# Nanobody substitutions against an Asp23/Gls24 family protein

The target is an Asp23/Gls24 family envelope stress response protein from the Terrabacteria group.

Target sequence: MVIAPRVLEVITGIAAAKVDGVHSLQNKRVADSWSKTSLNKGVYLETDDEGQVTADIYVYLEYGVNVPAVSMDIQRAVKTAVYNYAEVQVAAVNIHVS

Starting nanobody, numbered sequentially along the chain: QVQLQESGGGLVQPGGSLRLSCAASGSGVILKFMGWYRQVPGKERELVATIKDPTFLIFADSARGRFTISRGNAKNTVYLQMNNLKPEDTAVYYCWSLLRAYGGDETWGQGTQVTVSS

Computed backbone of the complex, before any changes:
């Protein structure tokens, strides 16, 4: 089964946005330095030469939240969504907080 | 009784680099997170970056692209590599640790001054 990368990023973003303490996902605004930005909202999935998937998640969090705890909840939600939809394990998750 | 000891701060010219180091002692167990916050006079302390392990990093947007964070193999040290420093990076940088993600148990270092000036 071939899955469009944009669809997976959208599904993953929905899962991340539902985590308690997440205000919203943030589009990357830096001059499209990533150039691979799709219609996904704040989720960027990349595969390295060895097939390892890394997720970069851009979020605004609710004011005053426990950032490490919410970030771990985001990690779990992202890994679960990617695995449930595509049977792919995400090896690394980087959280970018505004 | 976690204790954090920072080093590596100082005065540097714009465009320069500094590497901050922090060592933890007194925990007896591996700290869940280690990282760095900074405080500019008159402002609240703000996140710079934290790390659980090389597969799970948290960054503030202001640090992206210029700062990297790493943790020593024994997981009782954390390093912040700061490149292309700008005057707005001038602040007191605090080492921070969190024993458990849920339930707190955070500890702060004494802080180390970073000054970026001509």
């Amino acid at each position: 089964m071939v899955i469009a990368p944009r669809v997976l990023e959208v599904i993953t973003g929905i899962a991340a946005a539902k985590v308690d303490g997440v205000h919203s996902l943030q589009n990357k605004r830096v001059a499209d330095s990533w150039s691979k930005t799709s219609l996904n909202k704040g989720v960027y999935l990349e595969t390295d030469d060895e097939g390892q998937v890394t997720a970069d998640i851009y979020v605004y969090l609710e004011y005053g939240v426990n950032v490490p705890a919410v970030s771990m909840d985001i990690q779990r939600a992202v890994k679960t969504a990617v695995y449930n939809y595509a049977e792919v394990q995400v090896a690394a998750v980087n959280i970018h907080v505004s | 009784q976690v204790q954090l000891q920072e080093s590596g701060g100082g005065l540097v010219q714009p465009g320069g680099s500094l590497r901050l180091s922090c060592a933890a002692s007194g925990s007896g167990v591996i700290l869940k997170f280690m990282g760095w916050y900074r405080q500019v006079p008159g402002k609240e302390r703000e996140l710079v970056a934290t790390i659980k392990d090389p597969t799970f990093l948290i960054f503030a947007d202001s640090a992206r692209g210029r700062f990297t964070i790493s943790r020593g193999n024994a997981k009782n040290t954390v390093y912040l590599q700061m490149n292309n420093l700008k005057p707005e990076d001038t602040a007191v940088y605090y080492c921070w640790s969190l024993l458990r993600a849920y339930g707190g148990d955070e500890t702060w270092g004494q802080g180390t001054q970073v000054t970026v000036s001509s």

All structures and binding outcomes here come from computation, with no experimental measurement behind them.

## 1. Mutant L57K+I58T

The L57K+I58T mutant is predicted to bind far more weakly than the parent sequence, here the starting nanobody. In the parent's CDR2, L57 makes a backbone hydrogen bond with target I95, while I58 rests against target S71 and I95. The mutant has no reliable pose. Polar threonine may cover I95 poorly, but the two substitutions cannot be judged separately here.

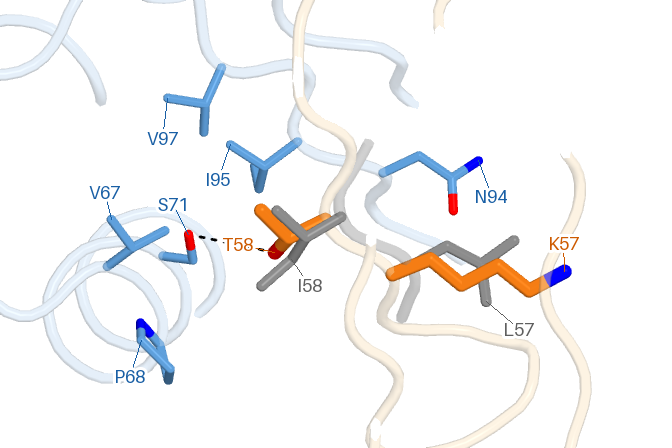
L57K+I58T near target S71, N94 and I95, with old side chains gray, new ones orange and target residues blue. These views use one predicted model apiece and draw its polar contacts as dashes; some don't hold up in repeat predictions, and the text doesn't count them.

## 2. Mutant F56D

F56D is classed as strongly affinity-reducing in the prediction. The CDR2 ring of F56 lies between a target helix (S71, M72, Q75) and a target strand (V93, I95). With aspartate, the complex cannot be modelled with confidence, probably because a short, charged side chain suits this largely nonpolar site poorly.

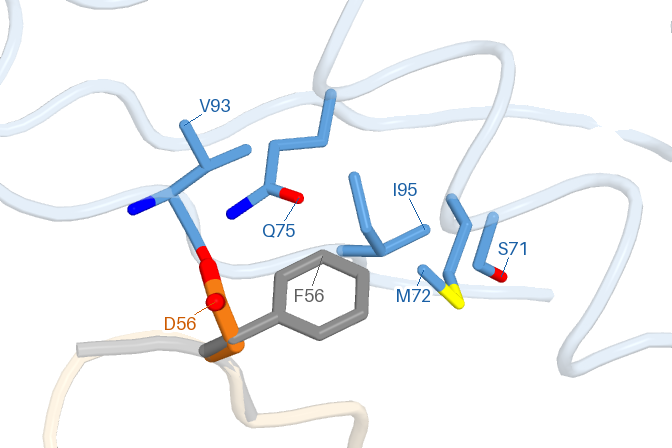
F56D laid onto the parent's pose, with target S71, M72, Q75, V93 and I95.

## 3. Mutant F33Y

Judged against the parent sequence, the computed effect of F33Y is a large reduction in binding. F33, in CDR1, touches P68 and M72 on the target helix. Tyrosine adds only a hydroxyl, yet no dependable pose emerges, suggesting little room or no partner for that polar group.

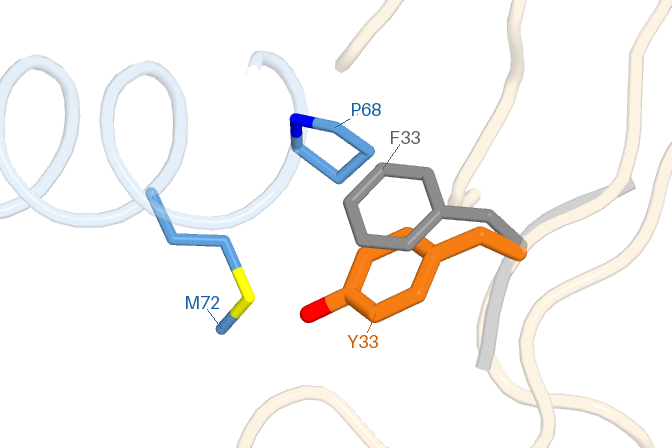
F33Y laid onto the parent's pose, with target P68 and M72.

## 4. Mutant F56H

With the parent sequence as the baseline, F56H sharply lowers predicted affinity. Histidine keeps an aromatic ring, but the binding mode becomes uncertain. Its smaller, more polar ring is probably a poor replacement for phenylalanine against target M72, V93 and I95.

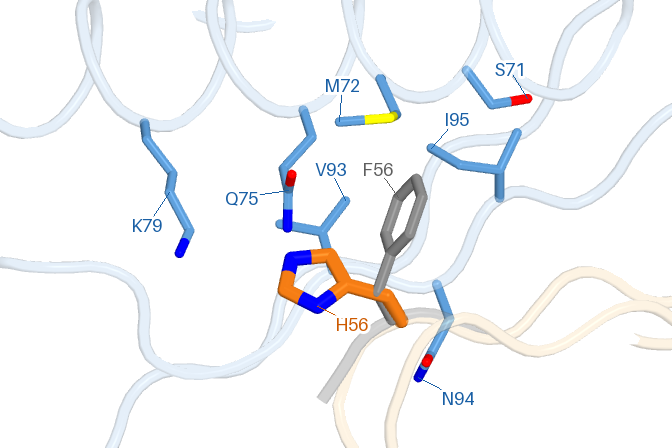
F56H laid onto the parent's pose, with target M72, Q75, V93 and I95.

## 5. Mutant F59V

The F59V mutant has weaker modelled binding than the parent sequence. Both phenylalanine and valine at this CDR2 position form backbone hydrogen bonds with target I95 and V97, so the contacts do not explain the decline. The larger ring may support the pairing with the target strand better.

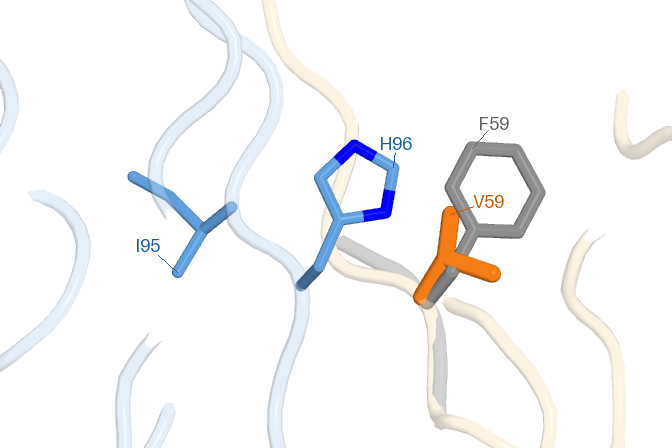
F59V beside target I95 and H96.

## 6. Mutant A101G

The prediction marks A101G as strongly affinity-reducing. In CDR3, A101 hydrogen-bonds through its backbone to target N66 and touches target M72. Glycine removes the methyl group and allows more loop motion, which may matter in this parent, since the mutant finds no convincing pose.

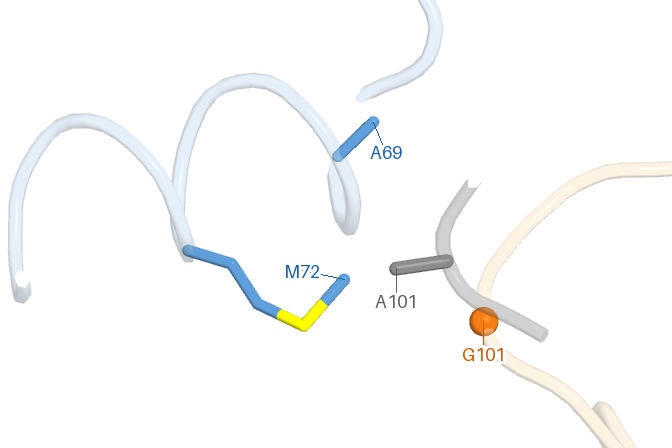
A101G near target A69 and M72.

## 7. Mutant L57F+F59L

The predicted effect of L57F+F59L is a steep drop in binding. In the parent sequence, both positions hydrogen-bond through the backbone to target I95, and F59 also bonds to target V97. The new side chains remain hydrophobic, but the mutant cannot be placed reliably. Backbone contacts alone do not explain this, and either substitution could be responsible.

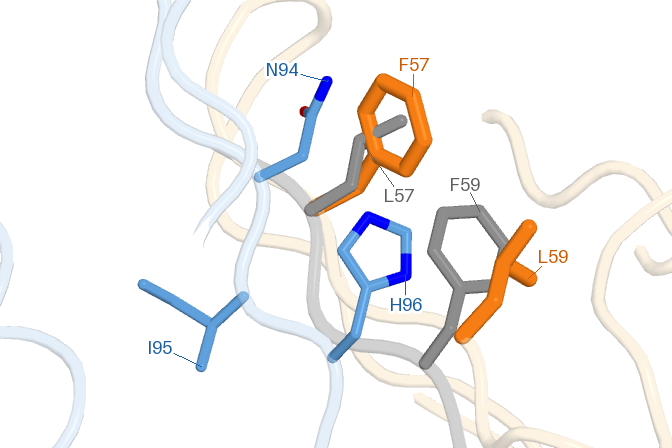
L57F+F59L laid onto the parent's pose, with target N94, I95 and H96.

## 8. Mutant F33I+T55F

Relative to the parent sequence, F33I+T55F greatly lowers computed affinity. The parent's F33 meets target P68 and M72, while T55 in CDR2 touches target A92 and makes a backbone hydrogen bond with target V93. One position loses a ring and the other gains one, and with no trustworthy pose their contributions remain unresolved.

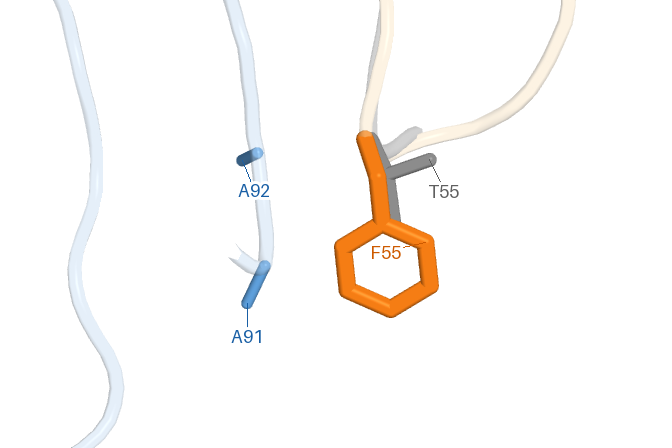
The T55F substitution of this mutant, with target A91 and A92.

## 9. Mutant T55F

The T55F mutant is predicted to bind more strongly than the parent sequence and becomes the new parent. Like threonine, F55 touches target A92 and keeps the backbone hydrogen bond with target V93. The unchanged contacts leave the gain unexplained, though a broad ring may cover the small, nonpolar alanine better. The result points to F33I as the damaging substitution in mutant 8.

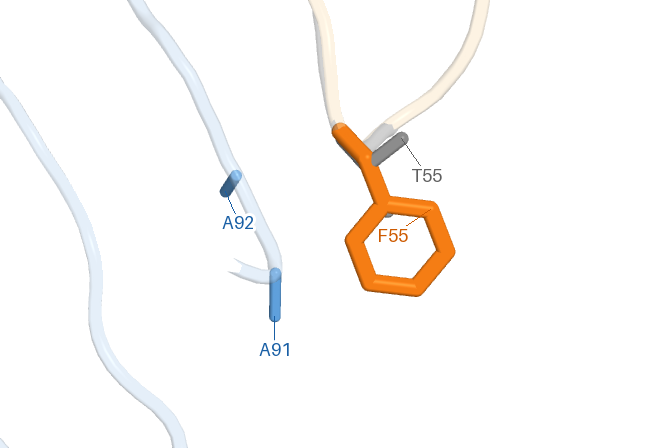
T55F beside target A91 and A92.

## 10. Mutant F33P+F56M

F33P+F56M is rated strongly affinity-reducing by the calculation. It removes both rings that meet target M72 in the parent sequence, and no credible pose results. Proline constrains the backbone and methionine lacks a flat aromatic face, so either could disturb the fit against the target helix.

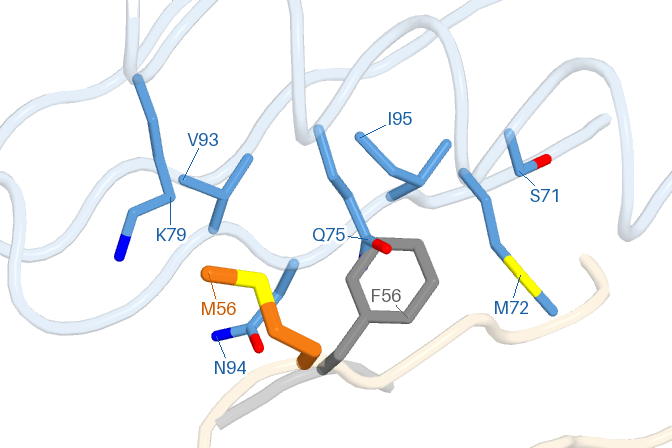
The F56M substitution of this mutant, with target S71, M72, Q75, V93 and I95.

## 11. Mutant F55I+Y102S

Compared with the parent sequence, the modelled effect of F55I+Y102S is a large loss of binding. F55 lies against target A92, while Y102 in CDR3 touches target A69 and hydrogen-bonds to target D73. The mutant's placement is uncertain. Serine is probably too short to replace tyrosine's contacts, but the loss of the F55 ring may also contribute.

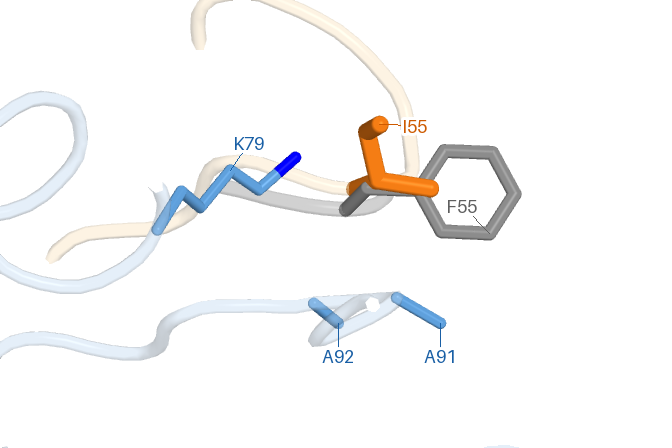
The F55I substitution of this mutant, with target K79, A91 and A92.

## 12. Mutant F59Y

F59Y keeps predicted affinity at about the level of the parent sequence and is not carried forward. Tyrosine preserves the backbone hydrogen bonds with target I95 and V97, along with the contact with target H96 that F59 makes in this parent. Taken with F59V, this suggests that the site favors a ring and tolerates a hydroxyl.

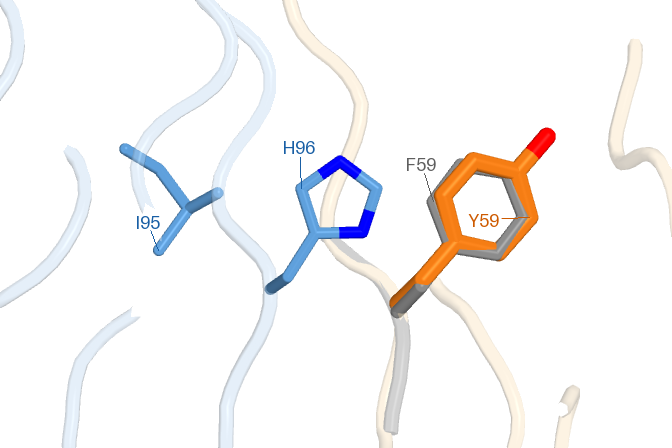
F59Y beside target I95 and H96.

## 13. Mutant F56D

On the parent sequence carrying F55, the F56D mutant is again predicted to bind far more weakly. It has no well-defined pose. The neighboring ring at binder position 55 apparently cannot replace what F56 supplies between the target's helix and strand.

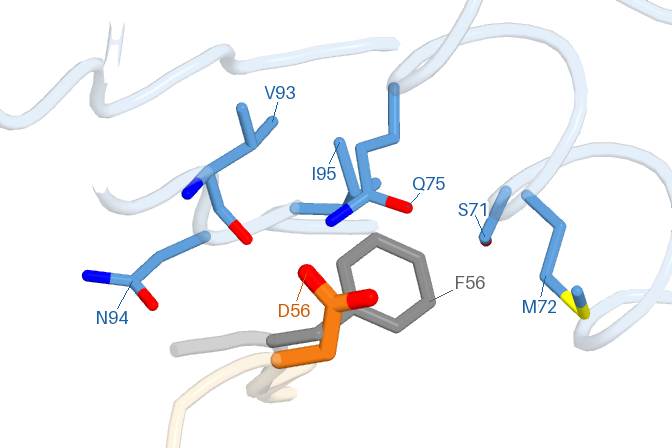
F56D laid onto the parent's pose, with target S71, M72, Q75, V93 and I95.

## 14. Mutant L57K+A101G

L57K+A101G is classed as affinity-enhancing in the prediction, and both substitutions join F55 in the parent sequence. K57 gives up leucine's contact with target N94, keeps the backbone hydrogen bond with target I95 and adds another with target V93. G101 loses alanine's hydrogen bond to target N66 and its packing against target A69, and only grazes that region.

Fuller strand pairing may outweigh the lighter CDR3 contact, but neither substitution is tested alone on this parent. Both appeared in much poorer mutants of the starting sequence, so their effects seem to depend on context.

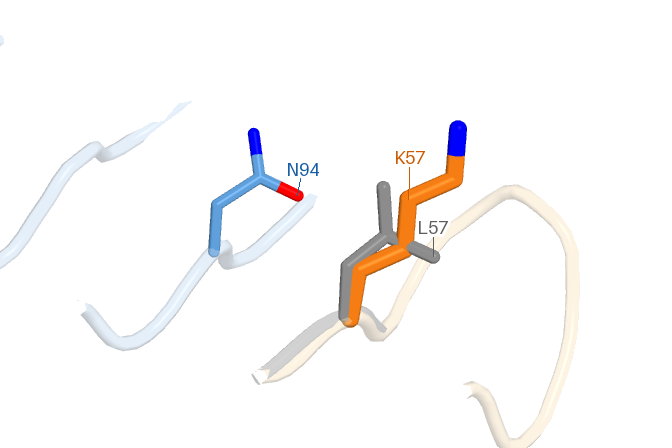
The L57K substitution of this mutant, beside target N94.

## 15. Mutant K32N+F56D

The computed effect of K32N+F56D is a large reduction in binding from the parent sequence. In CDR1, K32 lies against target M72, whereas N32 makes no lasting contact. D56 still touches target Q75, forms a salt bridge with target K79 and hydrogen-bonds to the backbone of target V93, but loses phenylalanine's contacts with target S71, M72 and I95.

The pose also shifts: binder F33 and L98 leave target P68, and binder F55 loses its backbone bond with target V93. The new polar contacts apparently do not make up for these losses.

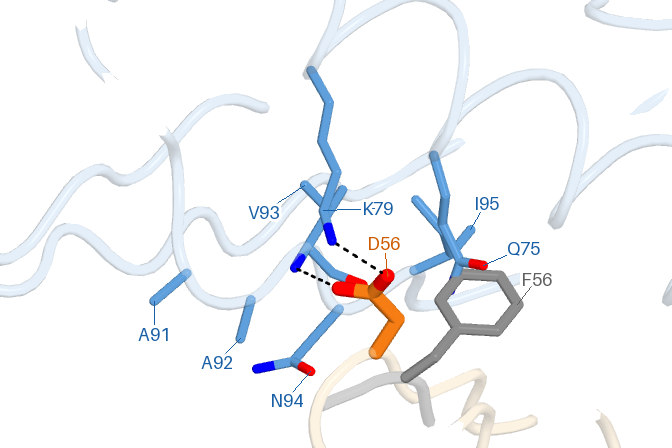
The F56D substitution of this mutant, with target Q75, K79, V93 and I95.

## 16. Mutant I58W+F59Q

With the parent sequence as the baseline, I58W+F59Q lowers expected affinity by a wide margin and yields no reliable complex. Tryptophan may be too bulky where I58 meets target S71 and I95, and glutamine removes the ring beside target H96. Either could upset the strand pairing.

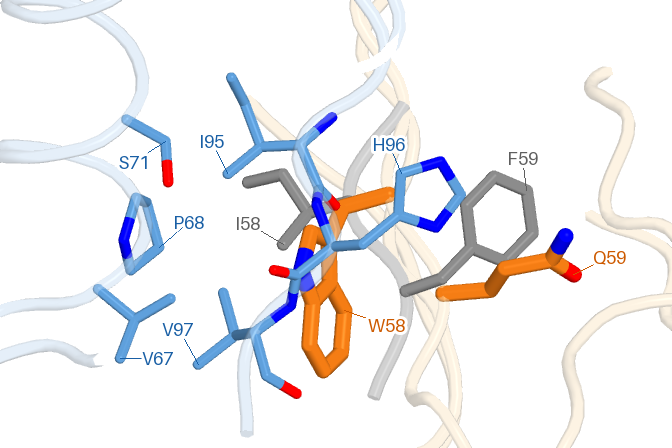
I58W+F59Q laid onto the parent's pose, with target S71, I95, H96 and V97.

## 17. Mutant F55G+F56D

The F55G+F56D mutant has far weaker predicted binding than the parent sequence, where F55 covers target A91 and A92 and F56 spans the helix and strand. Both rings are gone, and the pose is unresolved. Since F56D is damaging by itself in earlier parents, little can be inferred about glycine.

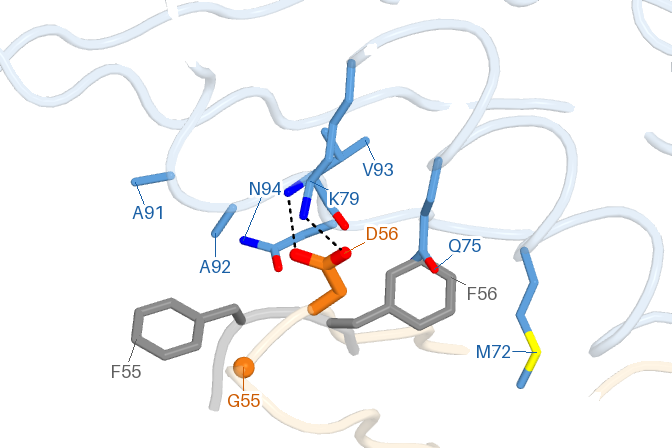
F55G+F56D near target M72, Q75, A91, A92 and V93.

## 18. Mutant F56D

On the parent sequence carrying F55, K57 and G101, F56D is once more predicted to be strongly affinity-reducing. No convincing pose is found. Even the added backbone bond at binder K57 does not appear to offset losing the ring against target M72, V93 and I95.

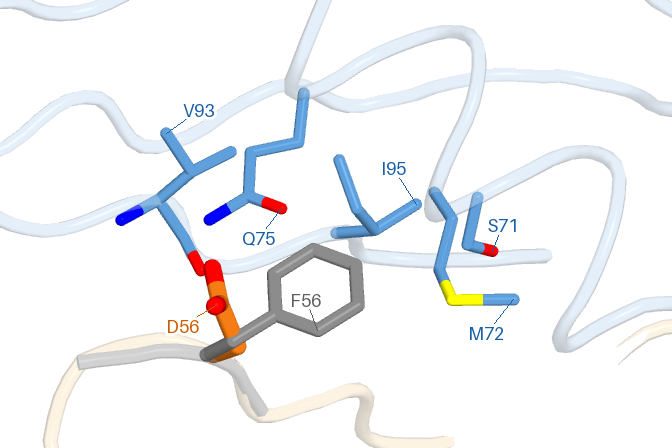
F56D laid onto the parent's pose, with target S71, M72, Q75, V93 and I95.

## Final design and what the predictions favor

The best design is mutant 14, which carries T55F+L57K+A101G. Its interface is modelled with confidence, and its predicted binding is far stronger than that of the starting nanobody.

Final sequence: QVQLQESGGGLVQPGGSLRLSCAASGSGVILKFMGWYRQVPGKERELVATIKDPFFKIFADSARGRFTISRGNAKNTVYLQMNNLKPEDTAVYYCWSLLRGYGGDETWGQGTQVTVSS

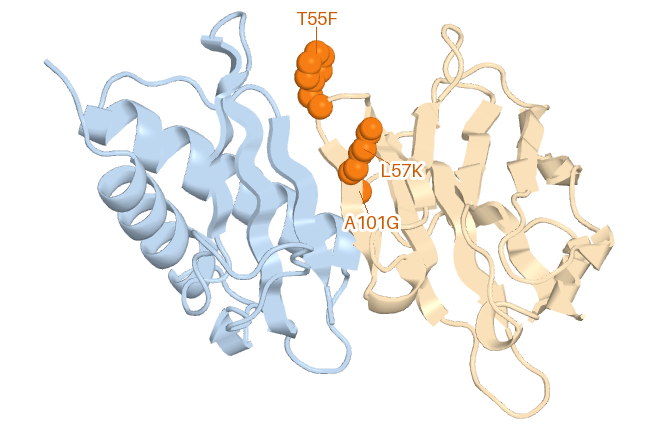
The whole final complex, with the target pale blue, the binder pale orange and the side chains that differ from the start as orange spheres.

The predictions favor a binder that pairs its backbone with the target strand while covering the adjacent helix with largely nonpolar side chains. Along the strand, binder F55, K57, F59 and D61 hydrogen-bond to the backbone of target V93, I95 and V97. Side chains still matter here: phenylalanine is preferred to threonine at position 55, over target A91 and A92, and phenylalanine or tyrosine to valine at 59, beside target H96.

Between strand and helix, the predictions favor keeping binder F56 and probably I58, although the latter is only changed alongside other substitutions. On the helix, binder F33, W96 and L98 meet target P68, while binder K32, F33 and Y102 join F56 around target M72. Binder W96, L98 and D61 remain untested.

The clearest things to avoid are aspartate or histidine at binder position 56 and tyrosine or isoleucine at 33, since every mutant lacking either phenylalanine is predicted to bind much more weakly. K57 and G101 are best kept together with F55, the only setting in which the predictions favor them.